Mutations in an antibody Fv directed at a DUF982 domain-containing protein

Target, a DUF982 domain-containing protein from Phyllobacterium zundukense: MRNRPFPYVTIMTERVGRMHNVSSVEEAAEWLVMYWPRKHGEKLEAARRACLDCLEGTVTCTAARDAFIDAAKEADIYIRQQKV

Starting Fv, heavy and light variable domains: VH: EVQLVESGGGLVQPGGSLRLSCAASGYTFGNDLINWVRQAPGKGLEWVGWIDPGDGDTTYAADFKRRFTFSLDTSKSTAYLQMNSLRAEDTAVYYCAKSKKYTEFLILPMAVWGQGTLVTVSS VL: DIQLTQSPSSLSASVGDRVTITCSASQDVKMVLNWYQQKPGKAPKVLIYFFDLLQSGVPSRFSGSGSGTDFTLTISSLQPEDFATYYCQQQYSDPWTFGQGTKVEIK

Backbone model:
């Protein structure tokens, strides 16, 4: 089961006006590897490393979430985040 | 320490059957996929398929779907590969290998491998 | 099925050389391309996963690059323990497939 939840981050999907709430490190990692709209980016690389390191237990979920937000902003798909 | 140990390889005649075992230890058996990969002498690696011990789901490469069947004994933390109607071209070292699964689509590479078991099908 | 074609099939190199191996996929595999090292008589060992992430415990002289259909494994300064066969592998789409392998031999 997912055991690394975080406050959601809303991103834009493949179509304008479609949105998805990402709310776990596992889901973020899946998006960064499987569905990301850009092939390259400094923040993308950092987010992939942070999320996978979090799944391995060496990085906090907060650090992984922050890196994912930065990657979403870099890819111009960031919408909003759940306030904590 | 996480380990996989294959056994059950040997010499078998064409048309025969053989069951390989993959005994797992050092982790919770139901959490990760068990893959089967084979390598004919002097040749490259060929993926046979995987079984998910968590729910029993399986996927096979098309060439093996009719003759090879995966199964489990969860009480022994063991996966099995049943091979039927064996042919000379099935001669290979058979590996089991573990892939960590985080979601239906996020699956890490095969990071833990057994040492393999040799199957020889002589005509 | 997605075919992976490695280049070269074999190469000879000296310790300290920079070695580059390429892997070309018949279809887009996104980032889901891994690299394995295999020594004679041993099981394969993962080096690089999701095209450019280094597996824990693997020396930093190994690196991966590329995207989509064209990928590269680089060994920046070849060491004696690096003489082996290298395989690329995709797991984006079923069935999972391997390249045919690249044998790296000592000159």
């Amino acid at each position: 089961m997912r055991n690394r939840p975080f406050p959601y981050v809303t991103i834009m999907t493949e179509r304008v006006g479609r949105m998805h709430n990402v709310s776990s490190v596992e889901e973020a990692a899946e998006w960064l590897v499987m569905y990301w709209p850009r092939k390259h980016g400094e923040k993308l690389e950092a987010a992939r490393r942070a999320c996978l390191d979090c799944l391995e237990g060496t990085v906090t979920c907060t650090a992984a979430r922050d890196a994912f937000i930065d990657a979403a902003k870099e890819a111009d798909i960031y919408i909003r985040q759940q306030k904590v | 320490e996480v380990q996989l140990v294959e056994s059950g390889g040997g010499l078998v005649q064409p048309g025969g059957s053989l069951r390989l075992s993959c005994a797992a230890s050092g982790y919770t058996f139901g959490n990760d996929l068990i893959n089967w990969v084979r390598q004919a002498p002097g040749k490259g690696l060929e993926w046979v398929g995987w079984i998910d011990p968590g729910d029993g789901d399986t996927t096979y490469a098309a060439d093996f779907k009719r003759r090879f069947t995966f199964s489990l004994d969860t009480s022994k933390s063991t996966a099995y590969l049943q091979m039927n109607s064996l042919r000379a071209e099935d001669t290979a070292v058979y590996y089991c290998a573990k892939s960590k699964k985080y979601t239906e689509f996020l699956i890490l590479p095969m990071a833990v491998w057994g040492q393999g078991t040799l199957v020889t099908v002589s005509s | 099925d997605i075919q992976l074609t490695q280049s070269p099939s074999s190469l000879s190199a000296s310790v300290g050389d920079r070695v580059t191996i390429t892997c070309s996929a018949s279809q887009d595999v996104k980032m889901v391309l891994n690299w394995y090292q295999q020594k004679p008589g041993k099981a394969p060992k993962v080096l690089i996963y999701f095209f450019d992430l280094l597996q824990s415990g693997v020396p930093s002289r190994f690196s991966g690059s590329g995207s989509g259909t064209d990928f590269t494994l680089t060994i920046s300064s070849l060491q004696p323990e690096d003489f082996a066969t290298y395989y690329c592998q995709q797991q984006y789409s079923d069935p999972w497939t391997f390249g045919q392998g690249t044998k790296v031999e000592i000159k």

The site was largely helical. In the starting design, heavy CDR3 lay against target Glu26, Ala29, Glu30 and Leu55, while the light chain covered the hydrophobic Val33, Met34 and Leu52 and the basic Lys39 and Arg48. Binder residues are labelled heavy or light and numbered sequentially along each chain, and residues without a chain label belong to the target. Nothing was tested in the laboratory, and all structures and effects on binding were computed. Each step was compared with the parent sequence, the best design up to that point.

In the first step, heavy Tyr102Arg behaved in the model as a compromised binder. The tyrosine had rested against Glu26 and Leu55. Arginine kept Leu55 and formed a salt bridge with Glu56, but lost Glu26. An exposed ion pair, which competes with water, may have been a poor exchange for a ring spanning two residues. Tyrosine was retained.

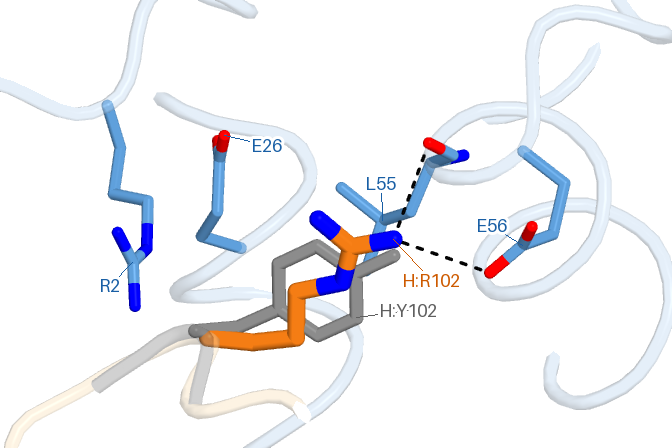
Heavy Tyr102Arg near target Glu26, Leu55 and Glu56, with the old side chain in gray, the new one in orange and target residues in blue. Only one of the repeated predictions is pictured each time, with dashes for its possible hydrogen bonds; the discussion ignores those that don't recur across predictions.

With light Met31Phe, the binder was predicted to hold the target about as tightly. Methionine had contacted Val33, Lys39 and Arg48, whereas phenylalanine contacted Val33, Lys39 and Leu44. Either hydrophobic side chain seemed to suit a surface formed by aliphatic residues and the carbon stems of basic ones. The parent sequence was unchanged.

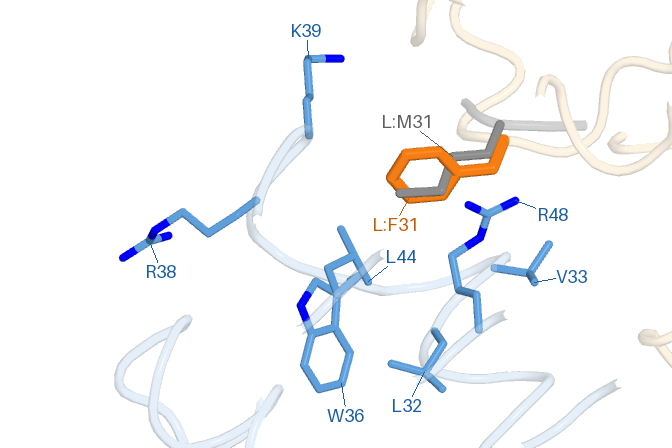
Light Met31Phe among target Val33, Lys39, Leu44 and Arg48.

When light Phe51Tyr was applied, computed binding stayed essentially flat. Both rings lay against Arg48, and the added hydroxyl found no new partner. The mutation was not kept.

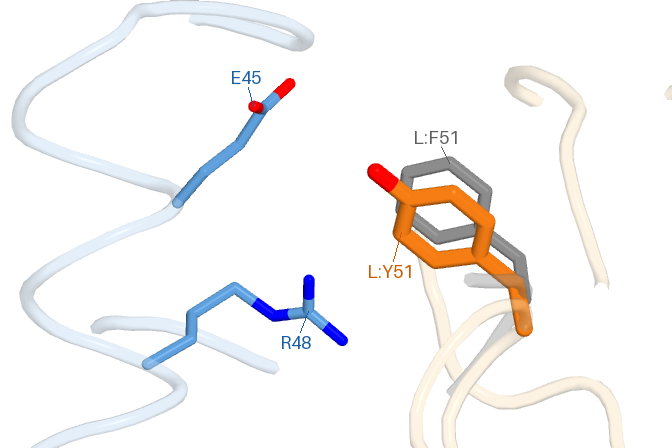
Light Phe51Tyr beside target Glu45 and Arg48.

With heavy Thr103Tyr, heavy Leu108Tyr and light Tyr92Ile together, the predicted affinity fell. Heavy Tyr103 spread over Glu26, Glu27 and Glu30 but gave up the threonine's hydrogen bond to Glu30, although the neighbouring backbone gained bonds to that residue. Heavy position 108 remained peripheral. Light Ile92 only grazed Met34, against which the tyrosine had sat firmly. Either loss could have mattered, but the effects were not separable, and all three mutations were dropped.

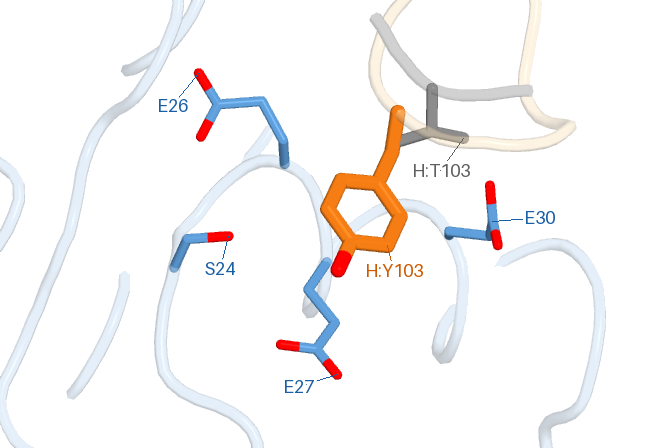
Heavy Thr103Tyr beside target Glu26, Glu27 and Glu30.

Where heavy Thr103Arg, light Met31Phe and light Asp94Asn were made together, modelled affinity climbed. The arginine lay along Glu26, Glu27 and Glu30 and formed a salt bridge with Glu30, complementing this acidic patch. Nearby, heavy Phe105 gained a backbone hydrogen bond to Glu30 and contact with Met34, and heavy Leu106 reached Glu26. Light Phe31 added Leu44 to the methionine's three partners, while light position 94 had no persistent contact before or after. No single mutation could be credited, and the triple variant became the parent sequence.

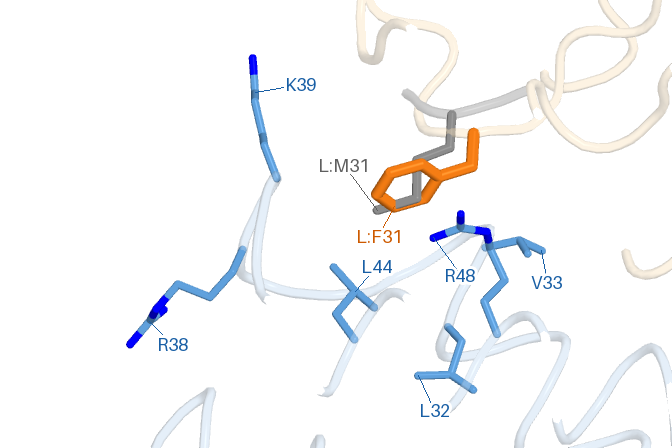
Light Met31Phe with target Val33, Lys39, Leu44 and Arg48.

The reversion heavy Arg103Thr was expected to leave affinity more or less intact. Threonine restored its hydrogen bond to Glu30 in place of the salt bridge, and the Glu27 contact disappeared along with the recent gains at heavy positions 105 and 106. The arginine alone therefore did not appear to explain the preceding improvement, and either polar partner for Glu30 seemed adequate. Arginine stayed in the parent sequence.

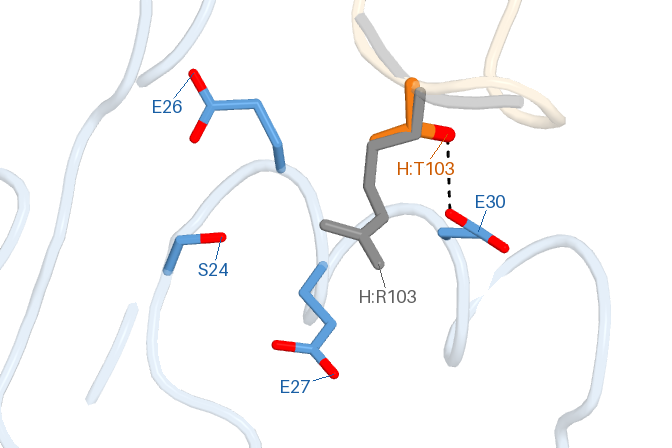
Heavy Arg103Thr beside target Glu26, Glu27 and Glu30.

Variant heavy Phe105Tyr behaved in the model much like the parent sequence. It preserved the backbone hydrogen bond to Glu30 and the contacts with Glu30 and Met34, and its hydroxyl added no interaction. It was not adopted.

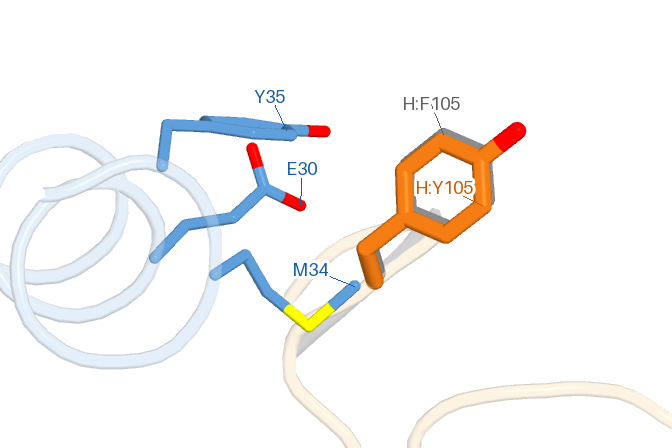
Heavy Phe105Tyr near target Glu30, Met34 and Tyr35.

With heavy Asp32Trp, heavy Lys100Tyr and light Leu53Trp, the binder was predicted to bind far less tightly, and it could no longer be placed reliably on the target. Light Leu53 had nestled against Arg49 and Leu52, where tryptophan may have been too large. Neither heavy residue had made lasting target contact, but large aromatics there might have disturbed the loops. The cause was unresolved, and the set was discarded.

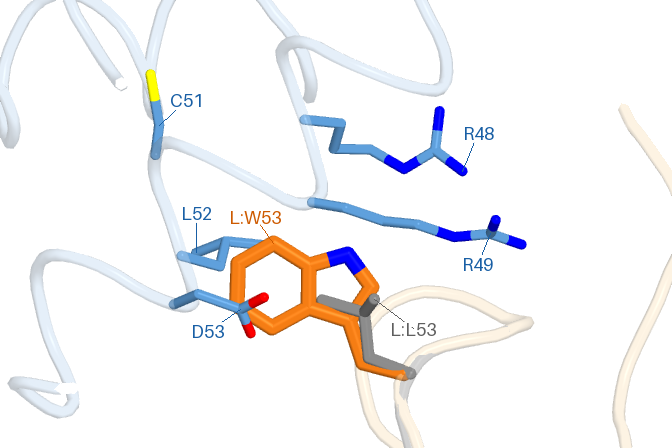
Light Leu53Trp, laid onto the pose of the parent sequence, near target Arg48, Arg49 and Leu52.

When heavy Phe105Asn was applied, predicted binding went up. Asparagine kept the backbone hydrogen bond to Glu30 and the contacts with Glu30 and Met34, and it added a hydrogen bond to Tyr35. A short amide apparently suited this partly polar spot better than either aromatic ring, even though a salt bridge between light Asp28 and Lys39 was lost elsewhere. The mutation was carried forward.

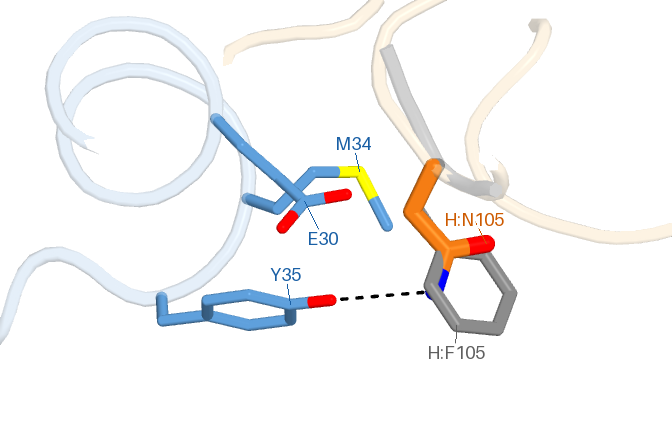
Heavy Phe105Asn near target Glu30, Met34 and Tyr35.

With heavy Ser99Ala, the computed affinity stayed about where it was. Neither residue made sustained contact with the target, consistent with the small consequence of removing the hydroxyl. Serine was retained.

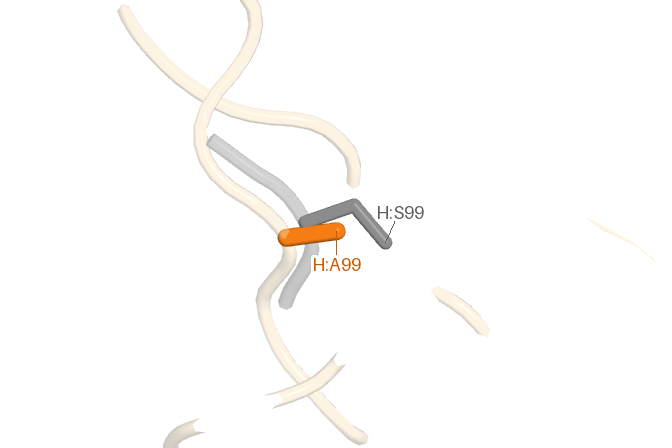
Heavy Ser99Ala, with no target residue close enough to be drawn.

Where light Val32Pro was made, predicted affinity climbed. Valine had only brushed Val33 and Met34, whereas proline settled against Met34. The salt bridge from light Asp28 to Lys39 returned, and light Phe51 lost its contact with Arg48. Because proline restricts the backbone, it may have held light CDR1 in a favorable shape as well as supplying a nonpolar contact. This variant became the parent sequence.

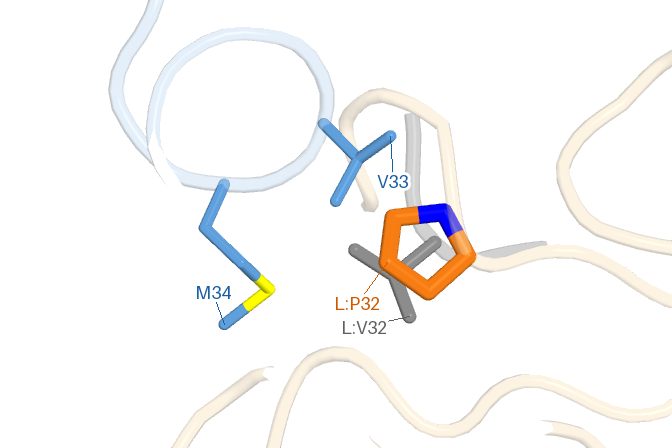
Light Val32Pro beside target Val33 and Met34.

The combination of heavy Leu106Glu, light Phe31Tyr and light Asp52Asn was expected to lower affinity sharply, and it gave no dependable model of the complex. Heavy Leu106 had lain against Glu26, Ala29 and Glu30, where another carboxylate would probably be repelled. Light Phe31 had shared a backbone hydrogen bond with Val33 and occupied a largely nonpolar niche that might not accept a hydroxyl. Light Asn52 lacked the charge with which aspartate had paired with Arg48. Any of these could have contributed, and none was kept.

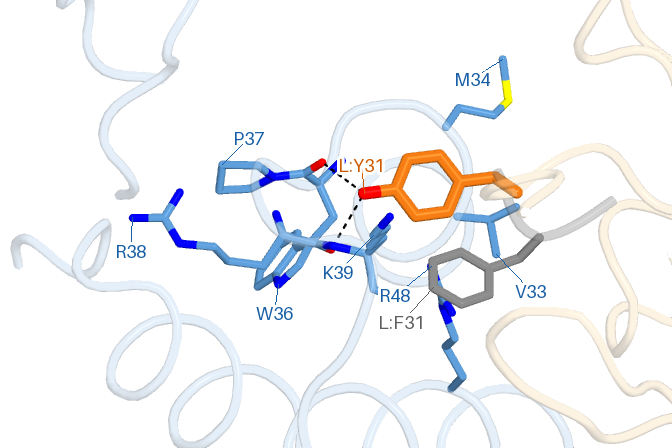
Light Phe31Tyr among target Val33, Met34, Lys39 and Arg48.

Variant heavy Asn105Gly behaved in the model as a severely compromised binder, with no well-defined position on the target. Glycine removed the side chain that had touched Glu30 and Met34 and bonded to Tyr35. Since phenylalanine and tyrosine had been workable without the Tyr35 bond, the likelier explanation was the loss of all side-chain packing, perhaps with added flexibility in heavy CDR3. Asparagine was retained.

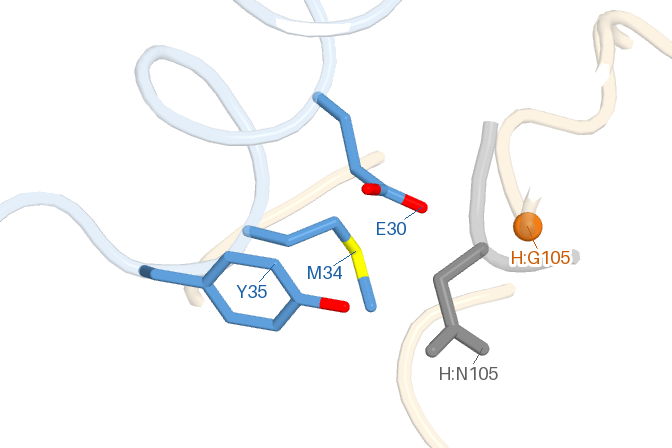
Heavy Asn105Gly, laid onto the pose of the parent sequence, near target Glu30, Met34 and Tyr35.

With light Tyr92Phe, the binder was predicted to bind about as tightly. Both rings leaned on Met34, suggesting that the hydroxyl was dispensable. The parent sequence was unchanged.

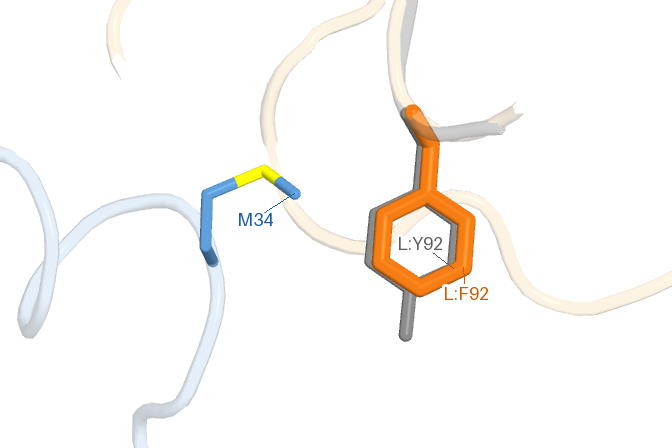
Light Tyr92Phe against target Met34.

When light Asp52Phe was applied, computed binding went down steeply. The salt bridge with Arg48 was replaced by contact with Glu45, while heavy Leu106 lost Glu26 and light Phe31 lost Leu44. The aspartate had apparently been an anchor, despite lying near the like-charged Glu45 in the starting design, although the bulk of the ring may also have shifted the interface. Aspartate was retained.

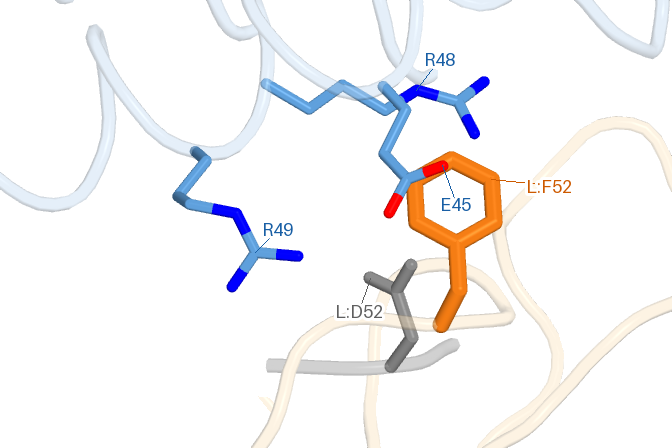
Light Asp52Phe near target Glu45, Arg48 and Arg49.

The best design overall carried heavy Thr103Arg and Phe105Asn with light Met31Phe, Val32Pro and Asp94Asn. It was predicted to bind far better than the starting design, and its interface was modelled with confidence.

Final Fv: VH: EVQLVESGGGLVQPGGSLRLSCAASGYTFGNDLINWVRQAPGKGLEWVGWIDPGDGDTTYAADFKRRFTFSLDTSKSTAYLQMNSLRAEDTAVYYCAKSKKYRENLILPMAVWGQGTLVTVSS VL: DIQLTQSPSSLSASVGDRVTITCSASQDVKFPLNWYQQKPGKAPKVLIYFFDLLQSGVPSRFSGSGSGTDFTLTISSLQPEDFATYYCQQQYSNPWTFGQGTKVEIK

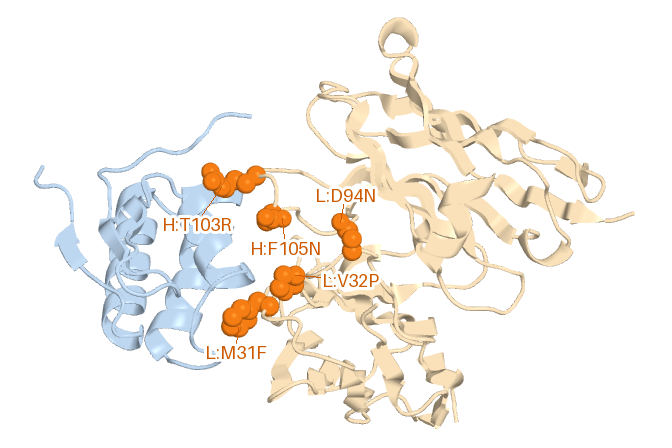
The final complex, with the target in pale blue, the binder in pale orange and side chains that differ from the start as orange spheres.

On the acidic side of this target, the predictions favored tyrosine over arginine at heavy 102, arginine or threonine facing Glu30 at heavy 103, and asparagine at heavy 105, where it reached Tyr35. Around Val33 and Met34, they favored a hydrophobic residue at light 31, proline at light 32 and either aromatic ring tested at light 92. Aspartate at light 52 was the preferred partner for Arg48. Heavy Leu106 and light Phe50 and Leu53 supplied further nonpolar contact, though none was varied alone. The clearest things to avoid were glycine at heavy 105 and phenylalanine in place of the charge at light 52. An acid at heavy 106 and tryptophan at light 53 were also suspect, but only as members of combinations predicted to bind poorly.